The starting design was a nanobody (VHH) modelled against a mostly helical face of an acyl carrier protein from Streptomyces.

Target sequence: MTSSAAPLTTTEGIQTWLRARVSHYVNIPVEQIRIDVRLTDYGMDSLAALTFSGEIEDEYGIEVPATMAWDHPTIVAISVLLRRRIDDAATAS

Starting nanobody: QVQLQESGGGLVQPGGSLRLSCAASGSISSLLGIGWYRQPPGKQREWVATITFLDETLYADSVKGRFAISRDNAKNTVYLQMNDLKPEDTAVYYCNADDNSDESWGQGTQVTVSS

Folding the sequences together gives this model.
Amino acid sequence: MTSSAAPLTTTEGIQTWLRARVSHYVNIPVEQIRIDVRLTDYGMDSLAALTFSGEIEDEYGIEVPATMAWDHPTIVAISVLLRRRIDDAATAS
Amino acid sequence: QVQLQESGGGLVQPGGSLRLSCAASGSISSLLGIGWYRQPPGKQREWVATITFLDETLYADSVKGRFAISRDNAKNTVYLQMNDLKPEDTAVYYCNADDNSDESWGQGTQVTVSS
Repeated sequence: MTSSAAPLTTTEGIQTWLRARVSHYVNIPVEQIRIDVRLTDYGMDSLAALTFSGEIEDEYGIEVPATMAWDHPTIVAISVLLRRRIDDAATAS
Repeated sequence: QVQLQESGGGLVQPGGSLRLSCAASGSISSLLGIGWYRQPPGKQREWVATITFLDETLYADSVKGRFAISRDNAKNTVYLQMNDLKPEDTAVYYCNADDNSDESWGQGTQVTVSS
């Protein structure tokens, strides 16, 4: 269950959450997780990427493809995509 | 916050092309993402395309393969090349810049696709 109100939809807020989850999967301190580095450069494997996609769906209440981390290999790309999908879901009538 | 000015909108026939420009008042090279949203008549604003500071391009499914986003950091300008335009692409197109914790929006440029 998410502990926040509906996502604030800022890319910074999404990036903060993503950095924490990537830090967990790759076992690198969160302060060393950069938004402009490929996740595979941190050693993120395909199982972790699938689990990460599932966590994103659960946290933000949206659907994301299982291949998201391959198609969008940095936190910046993922956060921009997620913000857009969250905005679209919030404004869907 | 950066100020954004769109241009290049107009009236075009179905199947035609337009190129939109978004000129920024400052450097765009470090913005997390800059791109385009659109608001069709009587509908809610929807995302179109974004380019990140790493030149990663992202597109909505409805425009993928027809639209191409690019940027020129020396001119602080982002472009949207729109090909194979359809009546459903009719909308006001807004430039949007994502600067860490905040957003900037342009005033919009009208694109009308009609025979």

Residues are numbered sequentially along each chain, not by an antibody scheme. The binder's CDR2 laid Thr50, Thr52, Phe53, Leu54 and Leu58 over a patch centred on target Val76 and Val80, while its Glu56 hydrogen-bonded to target Thr74. In CDR3, Asp98 and Glu103 formed salt bridges with target Arg83, and Asn100 paired backbones with target Glu12. CDR1 touched target Thr11, and the framework's Trp47 rested on target Leu81 and Arg84. All structures and outcomes were computed rather than measured, with each effect judged by comparing predicted interfaces. Each step made substitutions in the baseline, the best nanobody up to that point.

Step 1, F53Y/E56Y in CDR2, was predicted to be harmful. Binder Phe53 had lain against target Asp36 and Val76, and binder Glu56 had bonded to target Thr74. The variant could not be placed reliably, so its contacts were unknown, but exchanging a carboxylate for a bulky ring may have cost that bond.

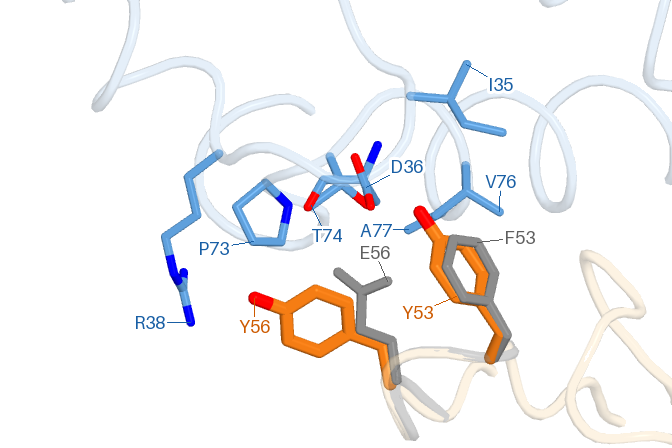
F53Y/E56Y on the baseline pose near target Asp36, Thr74 and Val76, with old side chains gray, new ones orange and target residues blue. These views use one predicted model apiece and draw its polar contacts as dashes; the text counts only contacts that most of the models share.

Step 2 combined L54F/L58R in CDR2 with S101P in CDR3, and the prediction was again harmful. Binder Leu54 had covered target Asp36, Thr74 and Val76, and binder Leu58 had met target His72 and Val80. No dependable pose emerged. Arginine may have suited that partly nonpolar site poorly, or proline may have constrained the loop. The starting design remained the baseline.

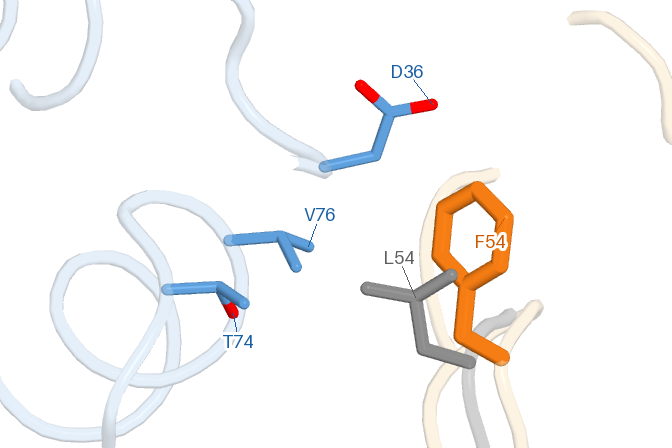
L54F laid onto the baseline pose beside target Asp36, Thr74 and Val76.

Step 3, T50I/E103Q, was predicted to be very helpful and became the baseline. In CDR2, Ile50 reached target Ala77, Val80 and Leu81, where threonine had met only Val80. In CDR3, Glu103 had paired with target Arg83 but sat close to the like charge of target Asp87. Neutral Gln103 still leaned on Arg83 and hydrogen-bonded to target Arg84. The pose shifted, giving framework Arg45 a salt bridge with target Asp88, though also bringing it near target Arg84. Wider nonpolar contact and relief of repulsion were both plausible causes.

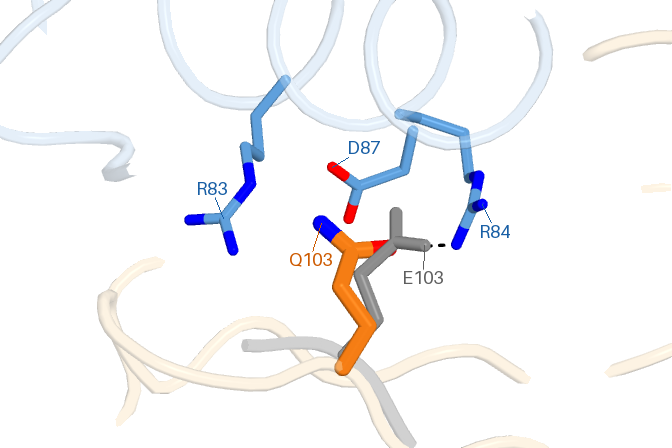
E103Q among target Arg83, Arg84 and Asp87, with the earlier binder laid onto the variant's pose.

Step 4 made E56S/S101H, a pair predicted to be very harmful. Binder Glu56 had held both the side chain and backbone of target Thr74, and the backbone of binder Ser101 had bonded to target Arg83. The variant's placement was uncertain, but serine was probably too short to replace the glutamate.

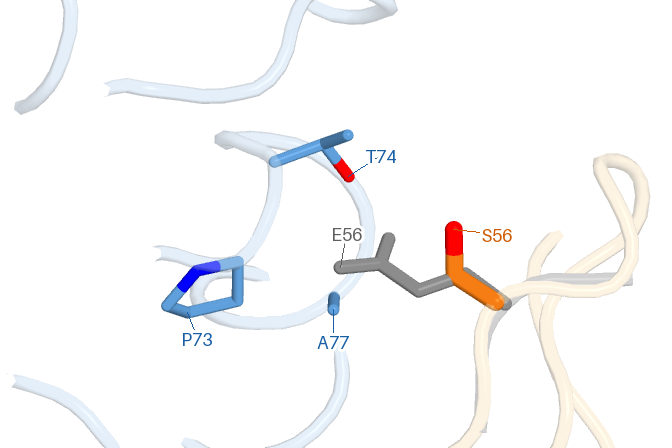
E56S on the baseline pose, with target Pro73, Thr74 and Ala77.

In step 5, T52V/S101Y also came out as very harmful in the prediction. Binder Thr52 had sat against target Val76 and Ala77, seemingly good neighbours for valine, yet no convincing complex resulted. The threonine hydroxyl may have mattered, or tyrosine may have disturbed the CDR3 backbone bond to target Arg83.

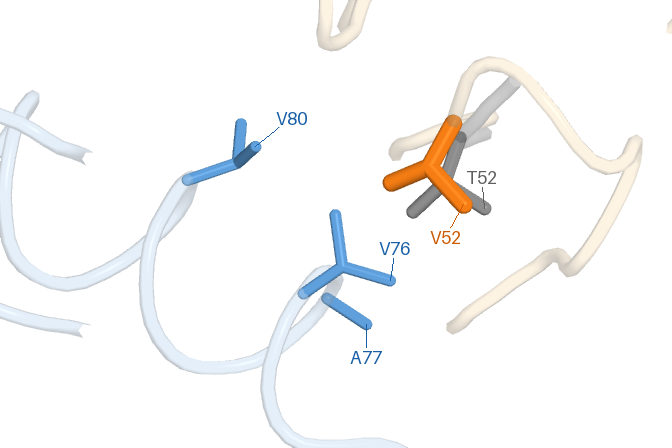
T52V beside target Val76, Ala77 and Val80.

Step 6 touched all three CDRs with G33S/E56D/N96R and was predicted to do great harm. Binder Gly33 and Asn96 had only grazed target Val80 and Arg84, respectively. Without a reliable new pose, the likely problems could only be inferred: aspartate kept the charge but shortened the reach toward target Thr74, and arginine added positive charge near target Arg84.

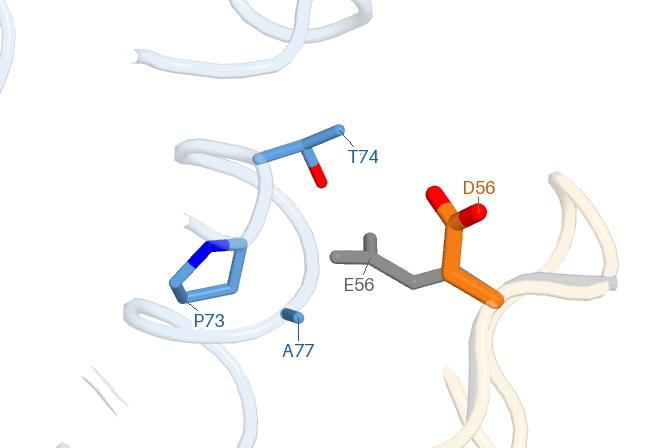
E56D on the baseline pose, near target Pro73, Thr74 and Ala77.

Step 7 touched all three CDRs with L32I/L54F/Q103Y, was predicted to be helpful, and was carried forward. Binder Tyr103 spread across target Arg83, Arg84 and Asp87, trading glutamine's hydrogen bond to Arg84 for one to Asp87. Tyrosine suits such a site because its ring can lie along arginines while its hydroxyl donates to a carboxylate. Binder Phe54 added target Thr74 to the leucine's contacts, whereas binder Ile32 loosened its contact with target Thr11. Binder Asn100 also gained bonds to target Glu12 and Gln15. No single substitution could be credited.

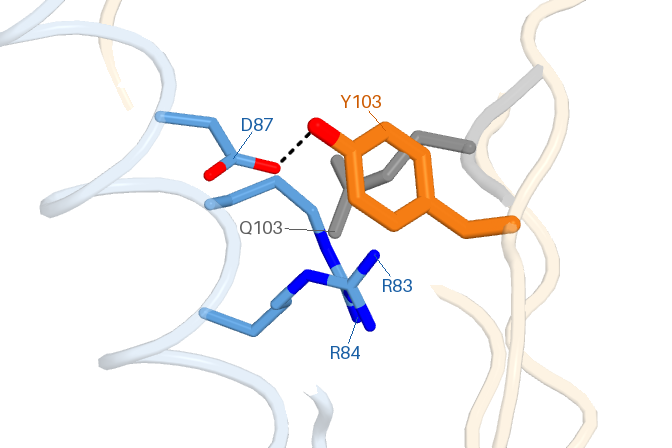
Q103Y with target Arg83, Arg84 and Asp87.

Step 8 introduced I50Y/N96Y/S101V, with a very harmful predicted effect. Binder Ile50 had fitted among target Ala77, Val80 and Leu81, and binder Asn96 by now hydrogen-bonded to target Arg84. The variant found no clear seat, perhaps because two large rings crowded the target helix.

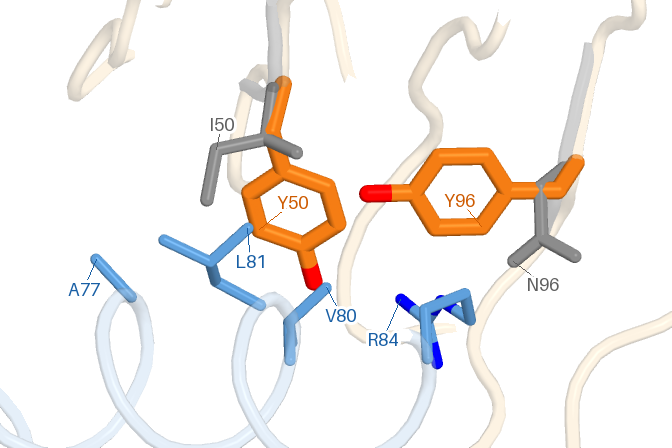
I50Y/N96Y on the baseline pose, facing target Ala77, Val80, Leu81 and Arg84.

For step 9, L58Y/D98Q, the prediction was likewise very harmful. Binder Leu58 had touched target Ala77, while binder Asp98 had linked target Thr11 and Arg84 through a hydrogen bond and a salt bridge. The new contacts were unresolved, but glutamine could not have kept the ionic pairing, which may explain part of the loss.

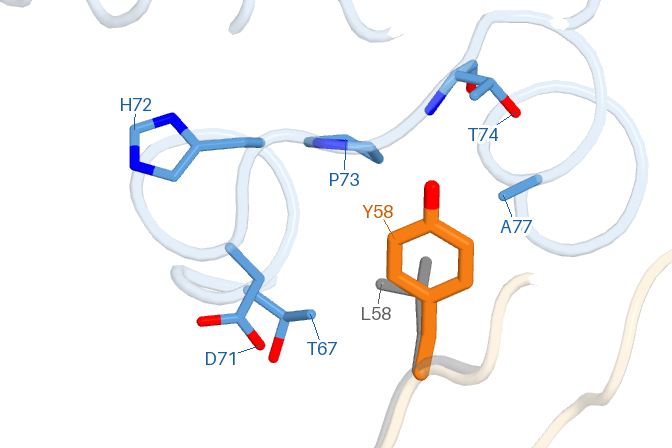
L58Y on the baseline pose, near target His72, Pro73 and Ala77.

The substitutions of step 10, E56I/S101T, were predicted to be very harmful. Binder Thr101 kept the backbone bond to target Arg83, but binder Ile56 only brushed target Thr74, without the glutamate's hydrogen bonds. The pose shifted, and CDR2 gave up some packing on target Val76 and Ala77 while gaining some on Ile35 and Val80. This was the clearest suggestion that Glu56 anchored the binder's loop.

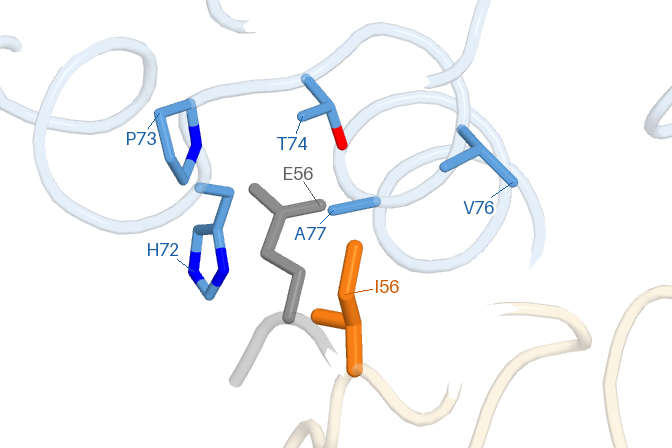
E56I beside target Thr74, Val76 and Ala77.

Step 11 brought E56Q/N100P, and the predicted harm was large. Binder Asn100 had bonded to the backbone of target Glu12 and to target Gln15. Proline lacks both a backbone NH and a side-chain amide, so it may have broken those links. With no trustworthy pose, it stayed unclear whether glutamine could serve against target Thr74.

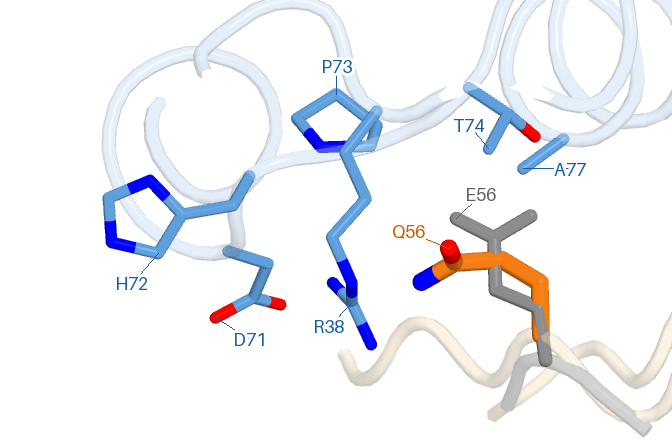
E56Q near target Arg38, His72 and Thr74.

Step 12, F54Y/N100D/S101F, was predicted to be very harmful. The nanobody adopted a different pose. Its residue 54 left target Asp36, Thr74 and Val76 for Arg83 and Asp87, its Asp100 paired with target Arg85, and its Phe101 had no stable partner. The new bonds apparently did not replace the old arrangement, though the contacts did not show which substitution drove the move.

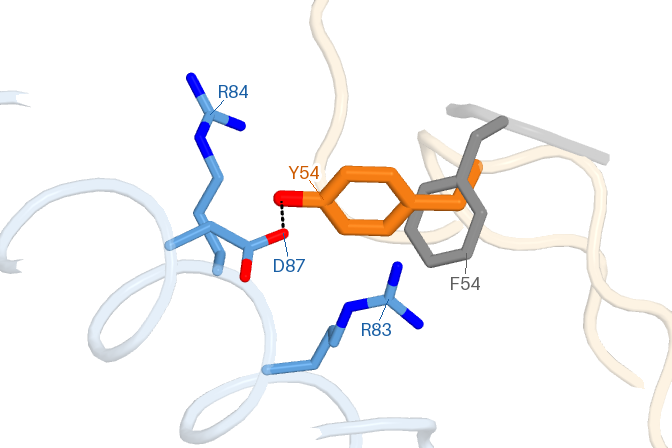
F54Y with target Arg83 and Asp87, the earlier binder laid onto the variant's pose.

In step 13 came E56S/N96W/N100Y, also very harmful by prediction. The replaced binder residues had hydrogen-bonded to target Thr74, Arg84 and Gln15, respectively. The variant had no well-defined pose, plausibly because three separate polar attachments were altered together.

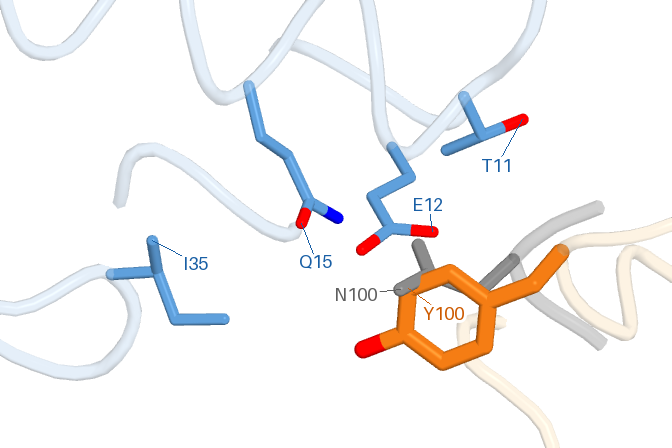
N100Y on the baseline pose, near target Thr11, Glu12 and Gln15.

Step 14, Y59K/N100Y/Y103L, was predicted to be harmful. In CDR2, Lys59 lost the backbone bond that tyrosine had made to target Thr67. Binder Tyr100 lay on target Thr11 and Glu12 without the asparagine's hydrogen bonds, and binder Leu103 kept the tyrosine's neighbours but not its bond to target Asp87. Packing alone seemed a poor replacement for polar contacts. The step 7 design remained the baseline.

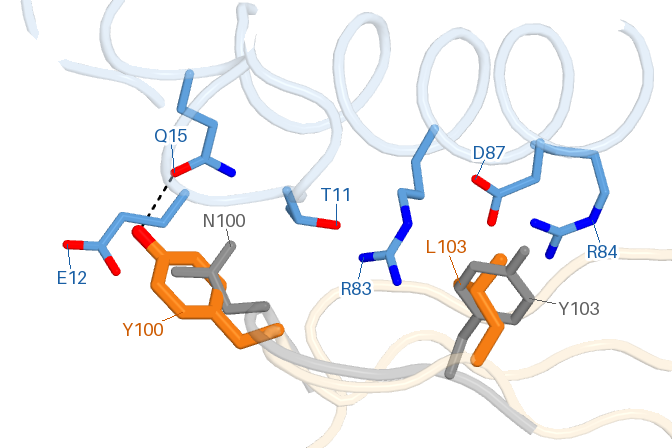
N100Y/Y103L with target Thr11, Glu12, Gln15, Arg83, Arg84 and Asp87.

Step 15 applied L58A/Y59P/D98E, which the modelling found very harmful. No pose was firm enough to interpret. Alanine may have withdrawn the contact with target Ala77, proline may have distorted the backbone that bonded to target Thr67, and glutamate may have been too long for the aspartate's place between target Thr11 and Arg84.

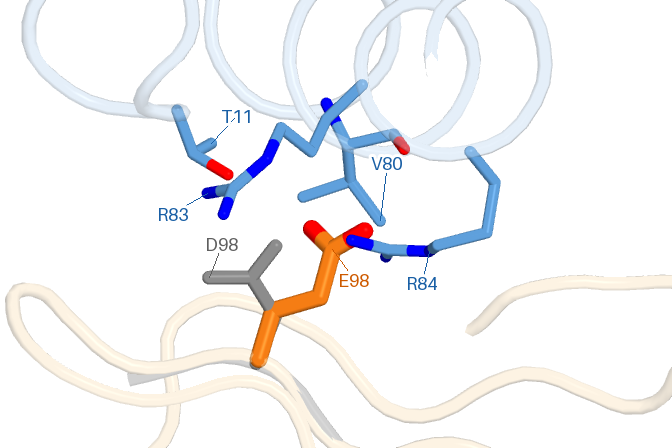
D98E on the baseline pose, among target Thr11, Val80, Arg83 and Arg84.

Step 16, I50T/F53M/S101I, was predicted to be helpful and was kept. The restored binder Thr50 gave up target Ala77 and Leu81 but stayed on Val80 and now hydrogen-bonded to target Arg84. Binder Ile101 retained the backbone bond to target Arg83 and added packing on target Glu12, while binder Met53 lost the phenylalanine's contact with target Val76. The pose shifted, bringing framework Tyr37, Gln44 and Trp47 onto target Asp87, Thr91 and Arg84, respectively. These gains may have outweighed the thinner CDR2 packing.

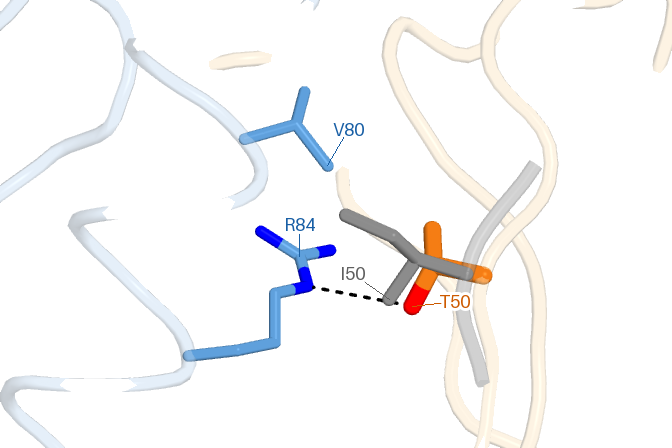
I50T with target Val80 and Arg84, the earlier binder laid onto the variant's pose.

The step 16 design was the best overall, predicted to be far better than the start and to have a confidently placed interface. It carried L32I/F53M/L54F/S101I/E103Y.

Final nanobody: QVQLQESGGGLVQPGGSLRLSCAASGSISSLIGIGWYRQPPGKQREWVATITMFDETLYADSVKGRFAISRDNAKNTVYLQMNDLKPEDTAVYYCNADDNIDYSWGQGTQVTVSS

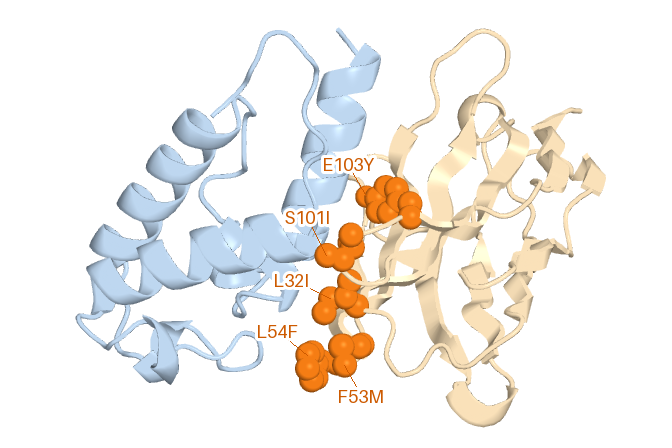
The whole final complex, with the target pale blue, the binder pale orange and side chains that differ from the start as orange spheres.

The predictions favored a binder that covered target Val76, Val80 and Leu81 with nonpolar side chains, here Ile32, Trp47, Phe54 and Leu58, and surrounded them with polar anchors. Those anchors were binder Glu56 for target Thr74, binder Asp98 for target Thr11, Arg83 and Arg84, and binder Asn100 for target Glu12 and Gln15. At binder position 103 they favored a neutral hydrogen-bonding residue, ultimately tyrosine, over an acid beside target Asp87. Binder position 50 accepted threonine or isoleucine, and position 53 needed no steady contact. Binder position 101 bonded through its backbone, and isoleucine was its only replacement in a helpful step.

Because substitutions always came in groups, the warnings were inferences. The predictions disfavored every variant that replaced binder Glu56, Leu58, Asp98 or Asn100, even conservatively, and those that put a ring at binder position 50 or a large side chain at 96.